# Variants of an antibody Fv against an Acinetobacter DUF2750 domain-containing protein

Target sequence: MMMIEMKELEVIKQLTAEEKYTFFIEQVIENGEIWGLCGEGWASFLDDTQGLQAFPVWSDKAFAELNAVGQWENFKATPFTVQQLISELAPELTQANIQLSVFKFPQDSGHLIAAEEVSNTLQNKLAS

Starting Fv: VH: EVQLVQSGAEVKKPGSSVKVSCKASGGTGERPMISWVRQAPGQGLEWMGAIAKFFDEENYAQKFQGRVTITADESTSTAYMELSSLRSEDTAVYYCARIDLFNFIFDYWGQGTLVTVSS VL: NFMLTQPHSVSESPGKTVTISCTRSSGSITDNSIQWYQQRPGSAPTTVIYESSKRPSGVPDRFSGSIDSSSNSASLTISGLKTEDEADYYCQSFDNDTKIYVFGGGTKLTVL

A model of the two together, with the target as the first chain:
């Protein structure tokens, strides 16, 4: 399991949205884990720019914990597997019209992307 | 639309066990999160426990710890509640309720199963 | 561990407004969301308020939920009472320390 240092966090924070997404996919494939924030339910938010409901996800615990501020102050970084995303979470998010927010930091909305698209990408890479 | 259908009423003797089933249909998820709530005649709702297969977790109210077992079969989308060492005080309607995957509230309820414990 | 306390019964005339309280015994009412369930005689409960103040689809807007931090309580308010609103009402919350769901004792609403 890879540990993320504070200096590495600052480097990642400066990546473009596409670069963050690529990093997310690579780390999730390597680790087999995806991280969200969980309290009395999973964290979600409304993105003001696009008017879309979003479910934030990260590749590592440290990134999720960085976002446990404000309204999510008492939320816990909580992992789930790629299979749980594919078979359970992505279908439910799609039915509810909720996007994934990939690699959000507290001051932005991360990369908004359809849960089905992320699920398909992960399935294809694991099959190869 | 999600529906929860429970097994039929049962009459049991003190000291025996009962196993109530709750089949979920109409949802898109494969791993049910189900809560069990009972209601004695003329009484209020009492939470017994829950299974959250998504998290591979079970939680029970302290009152029922050691007597209740809640399980789930993902292939049939069915949850089960087994209550052992039955007493007359366990006479109640037993409800299952689905726990919403996102906000963990009860969004759908089964029709209830009357369990009568009498000698 | 906390308890949720509700009045045993309330009654009011059709067309009027009733408020059902739900008081938390320890910790803050704001620590956890409050759900409200309606149970008509012989039926399973149904949700009328979730996340303290939100209505599920199909629940009329004359049902509302609120929180009062100063009295450490939640309230279900039903305006424009109809005879079909005669039911038992339960509040419910979550106990973070024990990871259990907590129900109030229930309130019988009579519409005279």
């Amino acid at each position: 399991m890879m540990m993320i240092e504070m200096k590495e966090l600052e480097v990642i924070k400066q990546l473009t949205a596409e670069e963050k997404y690529t990093f997310f996919i690579e780390q999730v494939i390597e680790n087999g884990e995806i991280w969200g924030l969980c309290g009395e339910g999973w964290a979600s938010f409304l993105d003001d720019t696009q008017g879309l409901q979003a479910f934030p996800v990260w590749s590592d615990k440290a990134f999720a914990e960085l976002n446990a501020v404000g309204q999510w102050e008492n939320f816990k970084a909580t992992p789930f597997t790629v299979q749980q995303l594919i078979s359970e979470l992505a279908p439910e998010l799609t039915q509810a019209n909720i996007q994934l927010s990939v690699f959000k930091f507290p001051q932005d909305s991360g990369h908004l992307i359809a849960a089905e698209e992320v699920s398909n990408t992960l399935q294809n890479k694991l099959a190869s | 639309e999600v529906q929860l259908v429970q097994s039929g009423a049962e009459v049991k003797k003190p000291g025996s066990s009962v196993k109530v089933s709750c089949k979920a249909s109409g949802g898109t998820g494969e791993r049910p999160m189900i809560s069990w709530v009972r209601q004695a005649p003329g009484q209020g709702l009492e939470w017994m426990g829950a299974i959250a297969k998504f998290f591979d977790e079970e939680n029970y109210a302290q009152k029922f710890q050691g007597r209740v077992t809640i399980t789930a079969d993902e292939s049939t989308s069915t949850a089960y509640m087994e209550l052992s060492s039955l007493r007359s005080e366990d006479t109640a309607v037993y409800y299952c309720a689905r726990i919403d995957l996102f906000n963990f509230i009860f969004d759908y309820w089964g029709q209830g199963t009357l369990v009568t414990v009498s000698s | 561990n906390f308890m949720l306390t509700q009045p045993h019964s309330v009654s009011e005339s059709p067309g009027k407004t009733v408020t059902i309280s739900c008081t938390r015994s320890s910790g803050s009412i704001t620590d956890n969301s409050i759900q409200w369930y309606q149970q008509r005689p012989g039926s399973a409960p149904t949700t009328v308020i979730y996340e303290s103040s939100k209505r599920p689809s199909g629940v009329p807007d004359r049902f509302s939920g609120s929180i009062d931090s100063s009295s450490n309580s939640a309230s279900l308010t039903i305006s424009g009472l109809k005879t079909e609103d005669e039911a038992d009402y339960y509040c419910q919350s979550f106990d973070n320390d024990t990871k259990i769901y907590v129900f109030g004792g229930g309130t019988k609403l009579t519409v005279l």

The site combines a stretch from C38 to S44, carrying E40 and W42, with a helical face from Q84 to Q95, carrying the acids E88 and E92. Target F55, F80 and I98 add hydrophobic surface. Antibody residues are always marked heavy or light, and numbering is sequential along each chain.

Every structure and every effect on binding here is computed, not measured. Each step is compared with the parent, the best design up to that point.

## Heavy CDR-H1 and CDR-H2

Step 1 changes E to S at heavy position 30, which grazes target S87 and E88, and F to L at heavy position 54, which lies against W42, F80, Q84 and E88. Predicted binding is improved, and both changes are kept. The leucine still reaches W42, F80 and Q84 and adds L89. Better fit or less negative charge near E88 could be responsible, but the two are not separated.

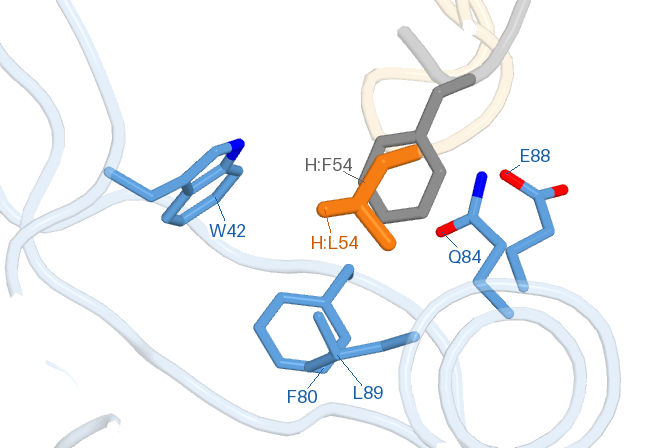
F to L at heavy position 54, with the old side chain gray, the new one orange, and target W42, F80, Q84, E88 and L89 blue. In every panel, a dashed line is a polar contact in that particular model; some don't hold up in repeat predictions, and the text doesn't count them.

## Heavy CDR-H3 around target W42

Step 2 changes F to Q at heavy position 104, whose ring covers target C38, E40, G41 and W42. Predicted binding is greatly reduced. Glutamine hydrogen-bonds to the E40 backbone but leaves the other three, suggesting that one polar bond cannot replace broad nonpolar cover.

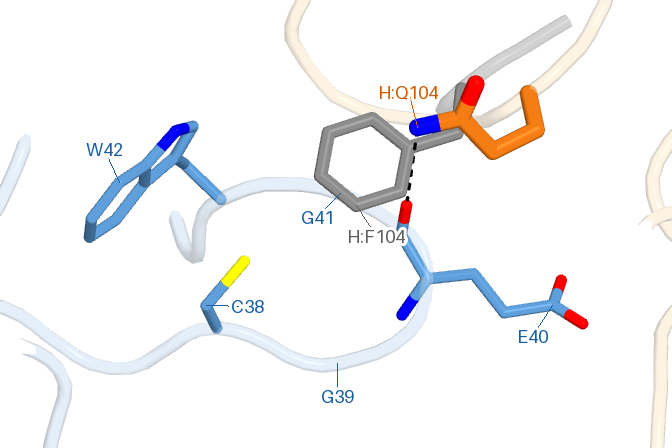
F to Q at heavy position 104, beside target C38 through W42.

Step 3 pairs T to I at heavy position 28, which rests on target P91 and Q95, with F to W at heavy position 104, over C38 to W42. The pair reduces predicted binding. Isoleucine only brushes Q95, and tryptophan misses W42 despite its size. Either loss might account for the drop.

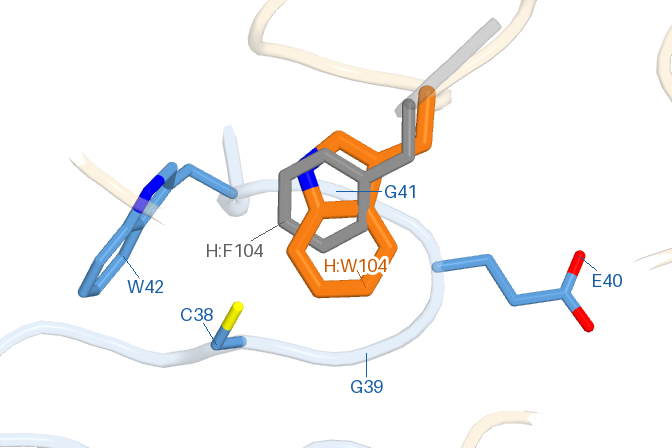
F to W at heavy position 104, beside target C38 through W42.

Step 4 changes F to Y at heavy position 104, on that same patch, and S to H at light position 33, which hydrogen-bonds to target E40. Predicted binding is sharply reduced. Tyrosine loses C38 and W42, while histidine leans on E40 with only the backbone hydrogen bond left. The added hydroxyl may fit poorly, though the histidine could share the blame.

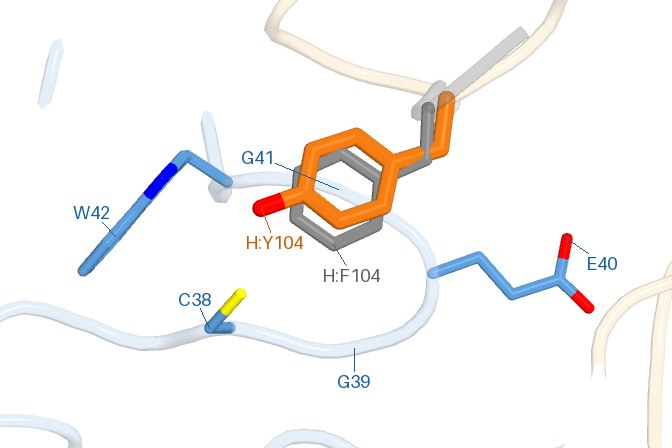
F to Y at heavy position 104, beside target C38 through W42.

Step 5 changes R to Q at heavy position 31, salt-bridged to target E88, and L to W at heavy position 101, which touches W42 and pairs with its backbone. Together they greatly reduce predicted binding. Glutamine makes no lasting contact. Tryptophan spreads over W42, F80, Q84, E88 and L89, largely the territory of heavy L54, and heavy K53 and L54 lose contacts with E88, so crowding is plausible.

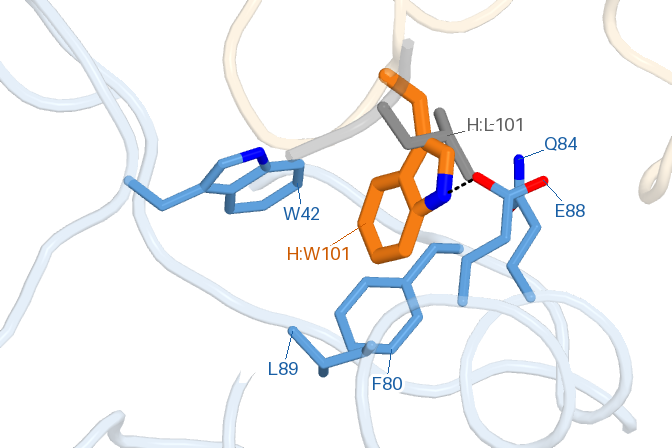
L to W at heavy position 101, with the old binder laid onto the new pose, near target W42, F80 and E88.

Step 6 changes T to W at heavy position 28, against target P91 and Q95, and F to H at heavy position 102, against target S44, F55 and I98. Predicted binding is much reduced. The antibody can no longer be placed reliably, so there are no new contacts to read. A polar ring in a hydrophobic recess is one possible cause, and bulk against the helix another.

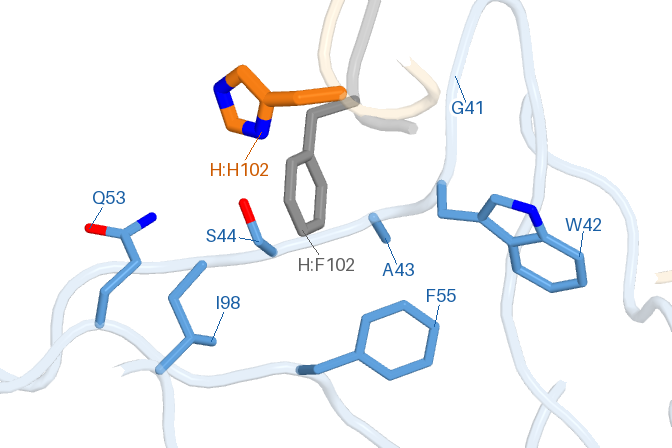
F to H at heavy position 102, laid onto the parent's pose, near target W42, S44, F55 and I98.

## The light chain at target G39 and E40

Step 7 changes N to L at light position 96, which sits against target G39. Predicted binding is improved, and this variant becomes the parent. Leucine touches the same glycine, and heavy T28 gains contact with E92. A nonpolar side chain may cover the glycine at a lower cost in shedding water, though the contacts alone say little.

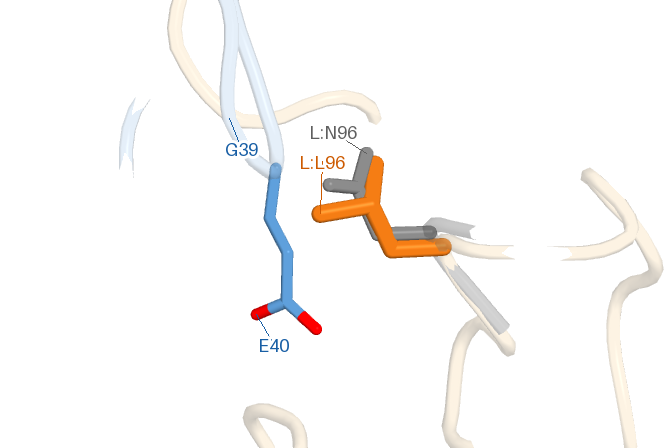
N to L at light position 96, beside target G39 and E40.

Step 8 changes S to N at light position 33, a hydrogen-bond partner of target E40. Predicted binding is essentially unchanged, and serine stays. Asparagine keeps the backbone bond and swaps the other for packing against E40, apparently an even trade.

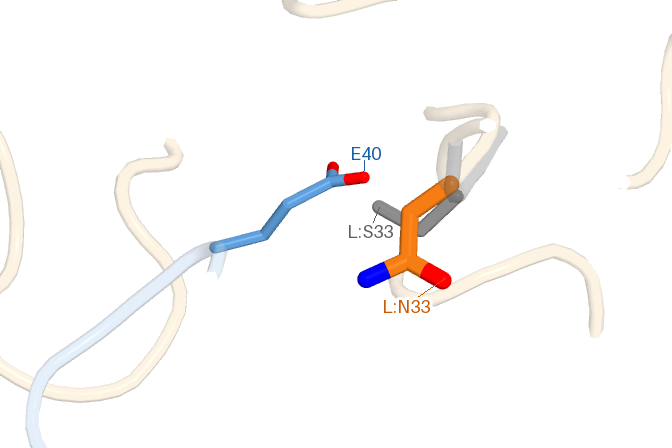
S to N at light position 33, beside target E40.

## The hydrophobic contacts of CDR-H2 and CDR-H3

Step 9 changes L to V at heavy position 54, nestled among target W42, F80, Q84 and L89. This reduces predicted binding. Valine retains a backbone hydrogen bond to E88 but none of the packing, probably because it is too short.

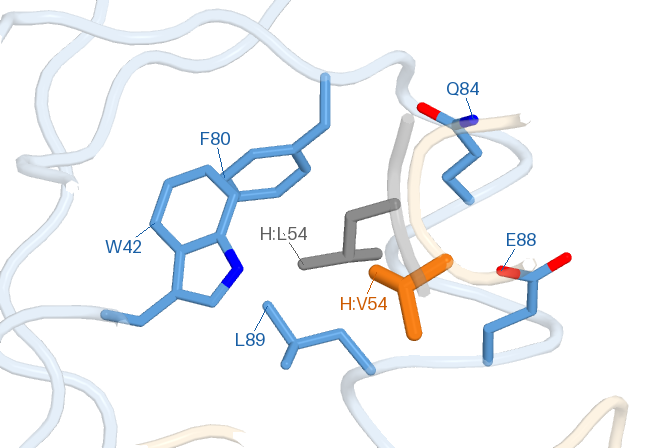
L to V at heavy position 54, near target W42, F80, Q84 and L89.

Step 10 changes L to M at heavy position 54, in the same hollow. Predicted binding is about unchanged, so leucine remains. Methionine reaches target W42, F80 and L89, supporting the idea that this spot needs hydrophobic reach more than one exact shape.

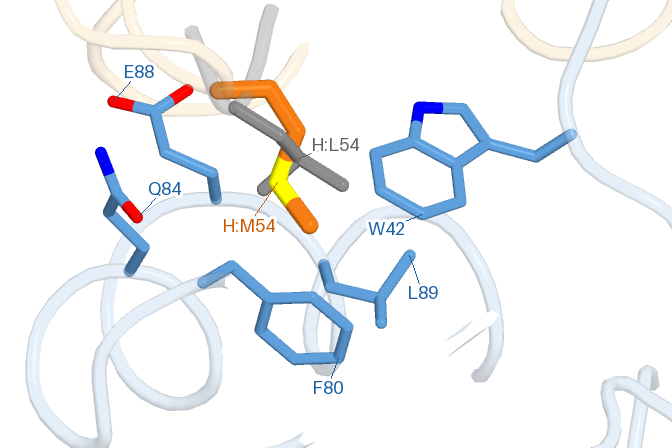
L to M at heavy position 54, near target W42, F80, Q84 and L89.

Step 11 changes F to L at heavy position 102, whose ring meets target W42, S44, F55 and I98. Predicted binding is reduced. Leucine touches target F55 and L93 and bonds to the W42 backbone, but gives up S44 and I98. It seems to fill the recess less fully than the ring.

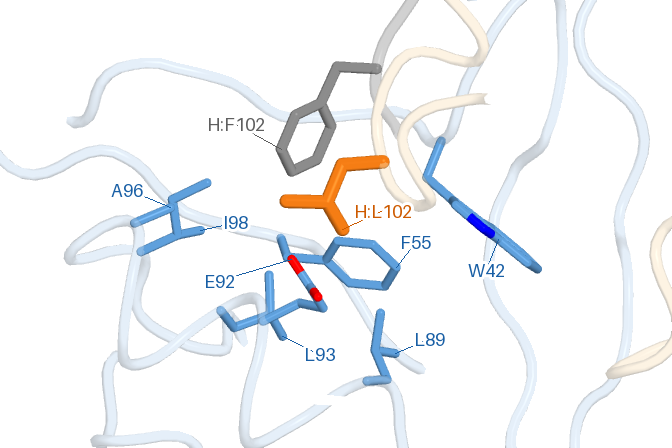
F to L at heavy position 102, near target W42, F55, L93 and I98.

Step 12 combines F to S at heavy position 104, over target C38 to W42, with D to S at light position 31, at the fringe of E40. The result is reduced predicted binding. Heavy S104 keeps only a hydrogen bond to E40, light F94 now presses on that glutamate, and light S31 remains peripheral. The missing ring is the likelier cause, although it is not isolated here.

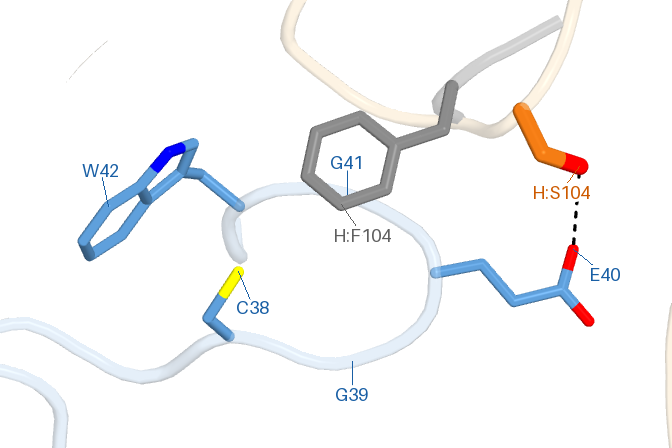
F to S at heavy position 104, beside target C38 through W42.

Step 13 changes F to M at heavy position 104, on the same surface. Predicted binding is reduced. Methionine covers target E40 and G41 but not C38 or W42, so hydrophobicity alone appears insufficient.

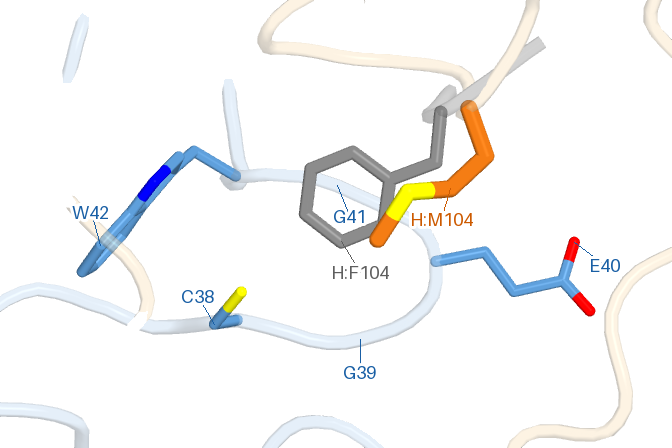
F to M at heavy position 104, beside target C38 through W42.

## The helical face and the CDR-H3 tip

Step 14 changes R to V at heavy position 31, the salt-bridge partner of target E88, and F to L at light position 94, which skims E40. Predicted binding is improved, and both changes carry forward. Neither new side chain makes much contact, but heavy T28 and S30 now hydrogen-bond to E92, and heavy P32 rests against it. CDR-H1 may settle better on the helix, though neither change can be credited alone.

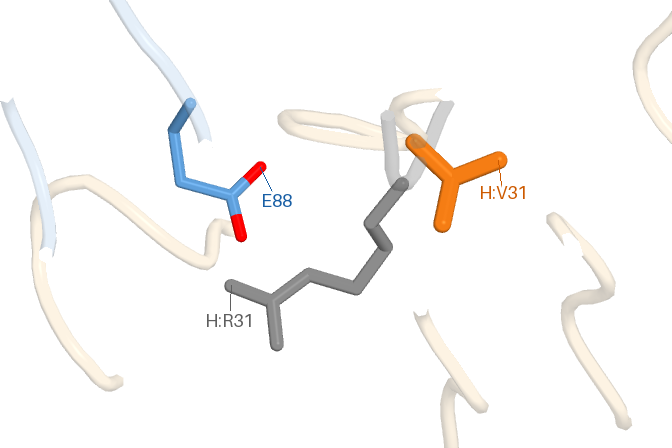
R to V at heavy position 31, beside target E88.

Step 15 changes F to Y at heavy position 102, among target W42, S44, F55 and I98, and F to R at heavy position 104, over C38 to W42. Predicted binding is greatly reduced. Both positions lose W42, and arginine holds only E40, bonding to its backbone without forming a salt bridge. An opposite charge seems poor compensation for lost packing.

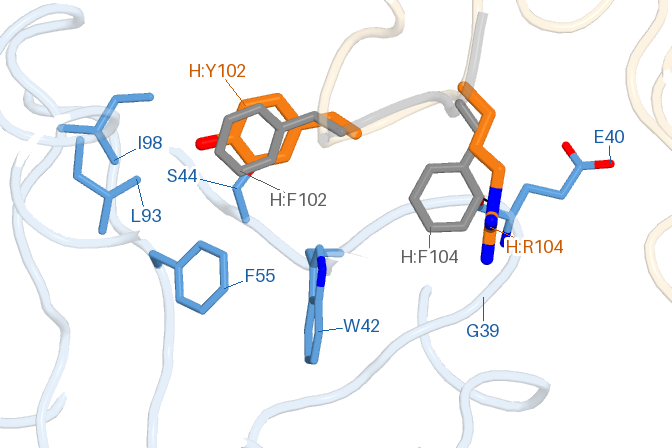
F to Y at heavy position 102 and F to R at heavy position 104, near target E40, W42, S44, F55 and I98.

Step 16 changes F to D at heavy position 102, in the recess lined by target F55 and I98. A large reduction in predicted binding follows, and no trustworthy arrangement of the complex emerges. Burying a small charged group among nonpolar side chains is probably too costly.

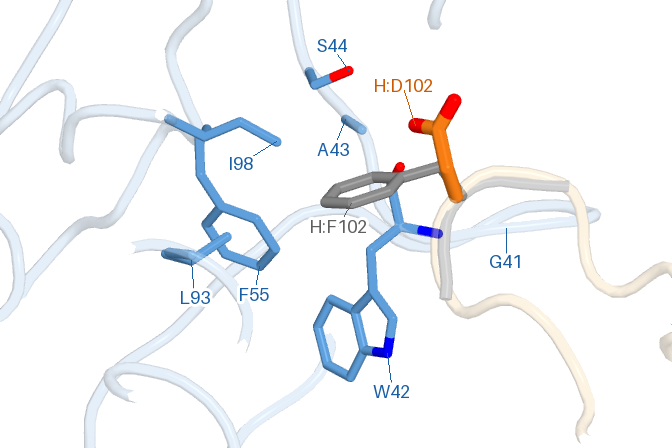
F to D at heavy position 102, laid onto the parent's pose, near target W42, F55, L93 and I98.

Step 17 changes T to I at heavy position 28, against target P91, E92 and Q95, and S to R at heavy position 30. Both old residues hydrogen-bond to E92. Predicted binding is roughly unchanged, and the parent stands. The E92 bonds disappear, but isoleucine keeps P91 and Q95, while arginine lies along S87 and P91 and bonds to the S87 backbone, perhaps offsetting the loss.

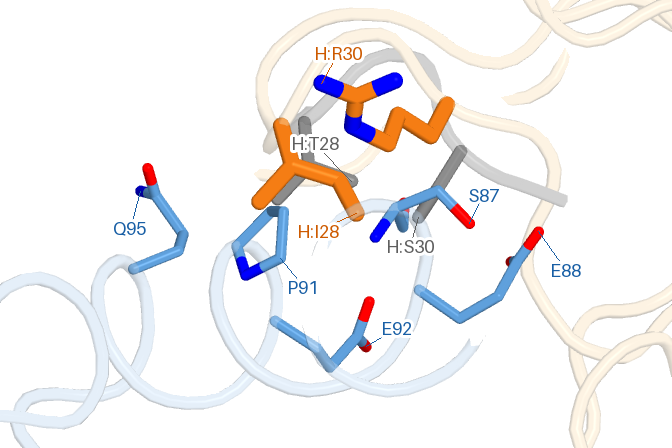
T to I at heavy position 28 and S to R at heavy position 30, near target S87, P91, E92 and Q95.

## The whole interface

The best design comes from step 14, with a confidently modelled interface and predicted binding greatly improved over the start. It carries heavy S30, V31 and L54 and light L94 and L96.

Final Fv: VH: EVQLVQSGAEVKKPGSSVKVSCKASGGTGSVPMISWVRQAPGQGLEWMGAIAKLFDEENYAQKFQGRVTITADESTSTAYMELSSLRSEDTAVYYCARIDLFNFIFDYWGQGTLVTVSS VL: NFMLTQPHSVSESPGKTVTISCTRSSGSITDNSIQWYQQRPGSAPTTVIYESSKRPSGVPDRFSGSIDSSSNSASLTISGLKTEDEADYYCQSLDLDTKIYVFGGGTKLTVL

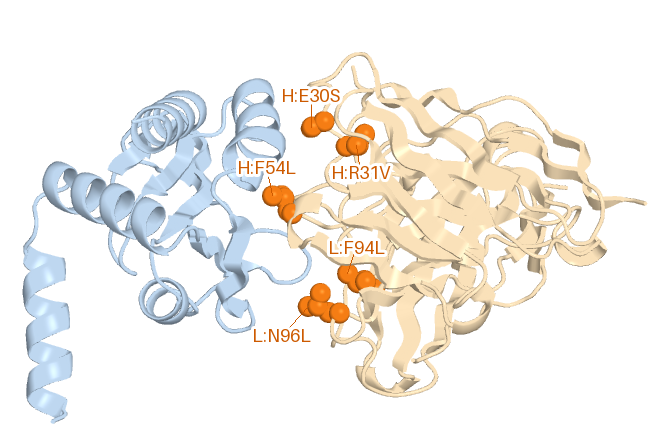
The final complex, with the target pale blue, the antibody pale orange, and side chains that differ from the start as orange spheres.

The predictions favor a hydrophobic grip around target W42. That means phenylalanine at heavy 102, reaching target F55 and I98, and phenylalanine at heavy 104, where every replacement tried loses W42. Heavy 54 needs the reach of leucine or methionine toward F80 and L89, while heavy L101 pairs with the W42 backbone.

At the edges, they favor leucine at light 96 over target G39 and a small hydrogen-bonding residue, serine or asparagine, at light 33 beside E40. Heavy CDR-H1 is more permissive: hydroxyls bonding to E92 and larger side chains lying along the helix fare alike, and the salt bridge to E88 is dispensable. They argue against polar, charged or non-aromatic replacements for the two phenylalanines, a short side chain at heavy 54, and possibly extra bulk at heavy 101.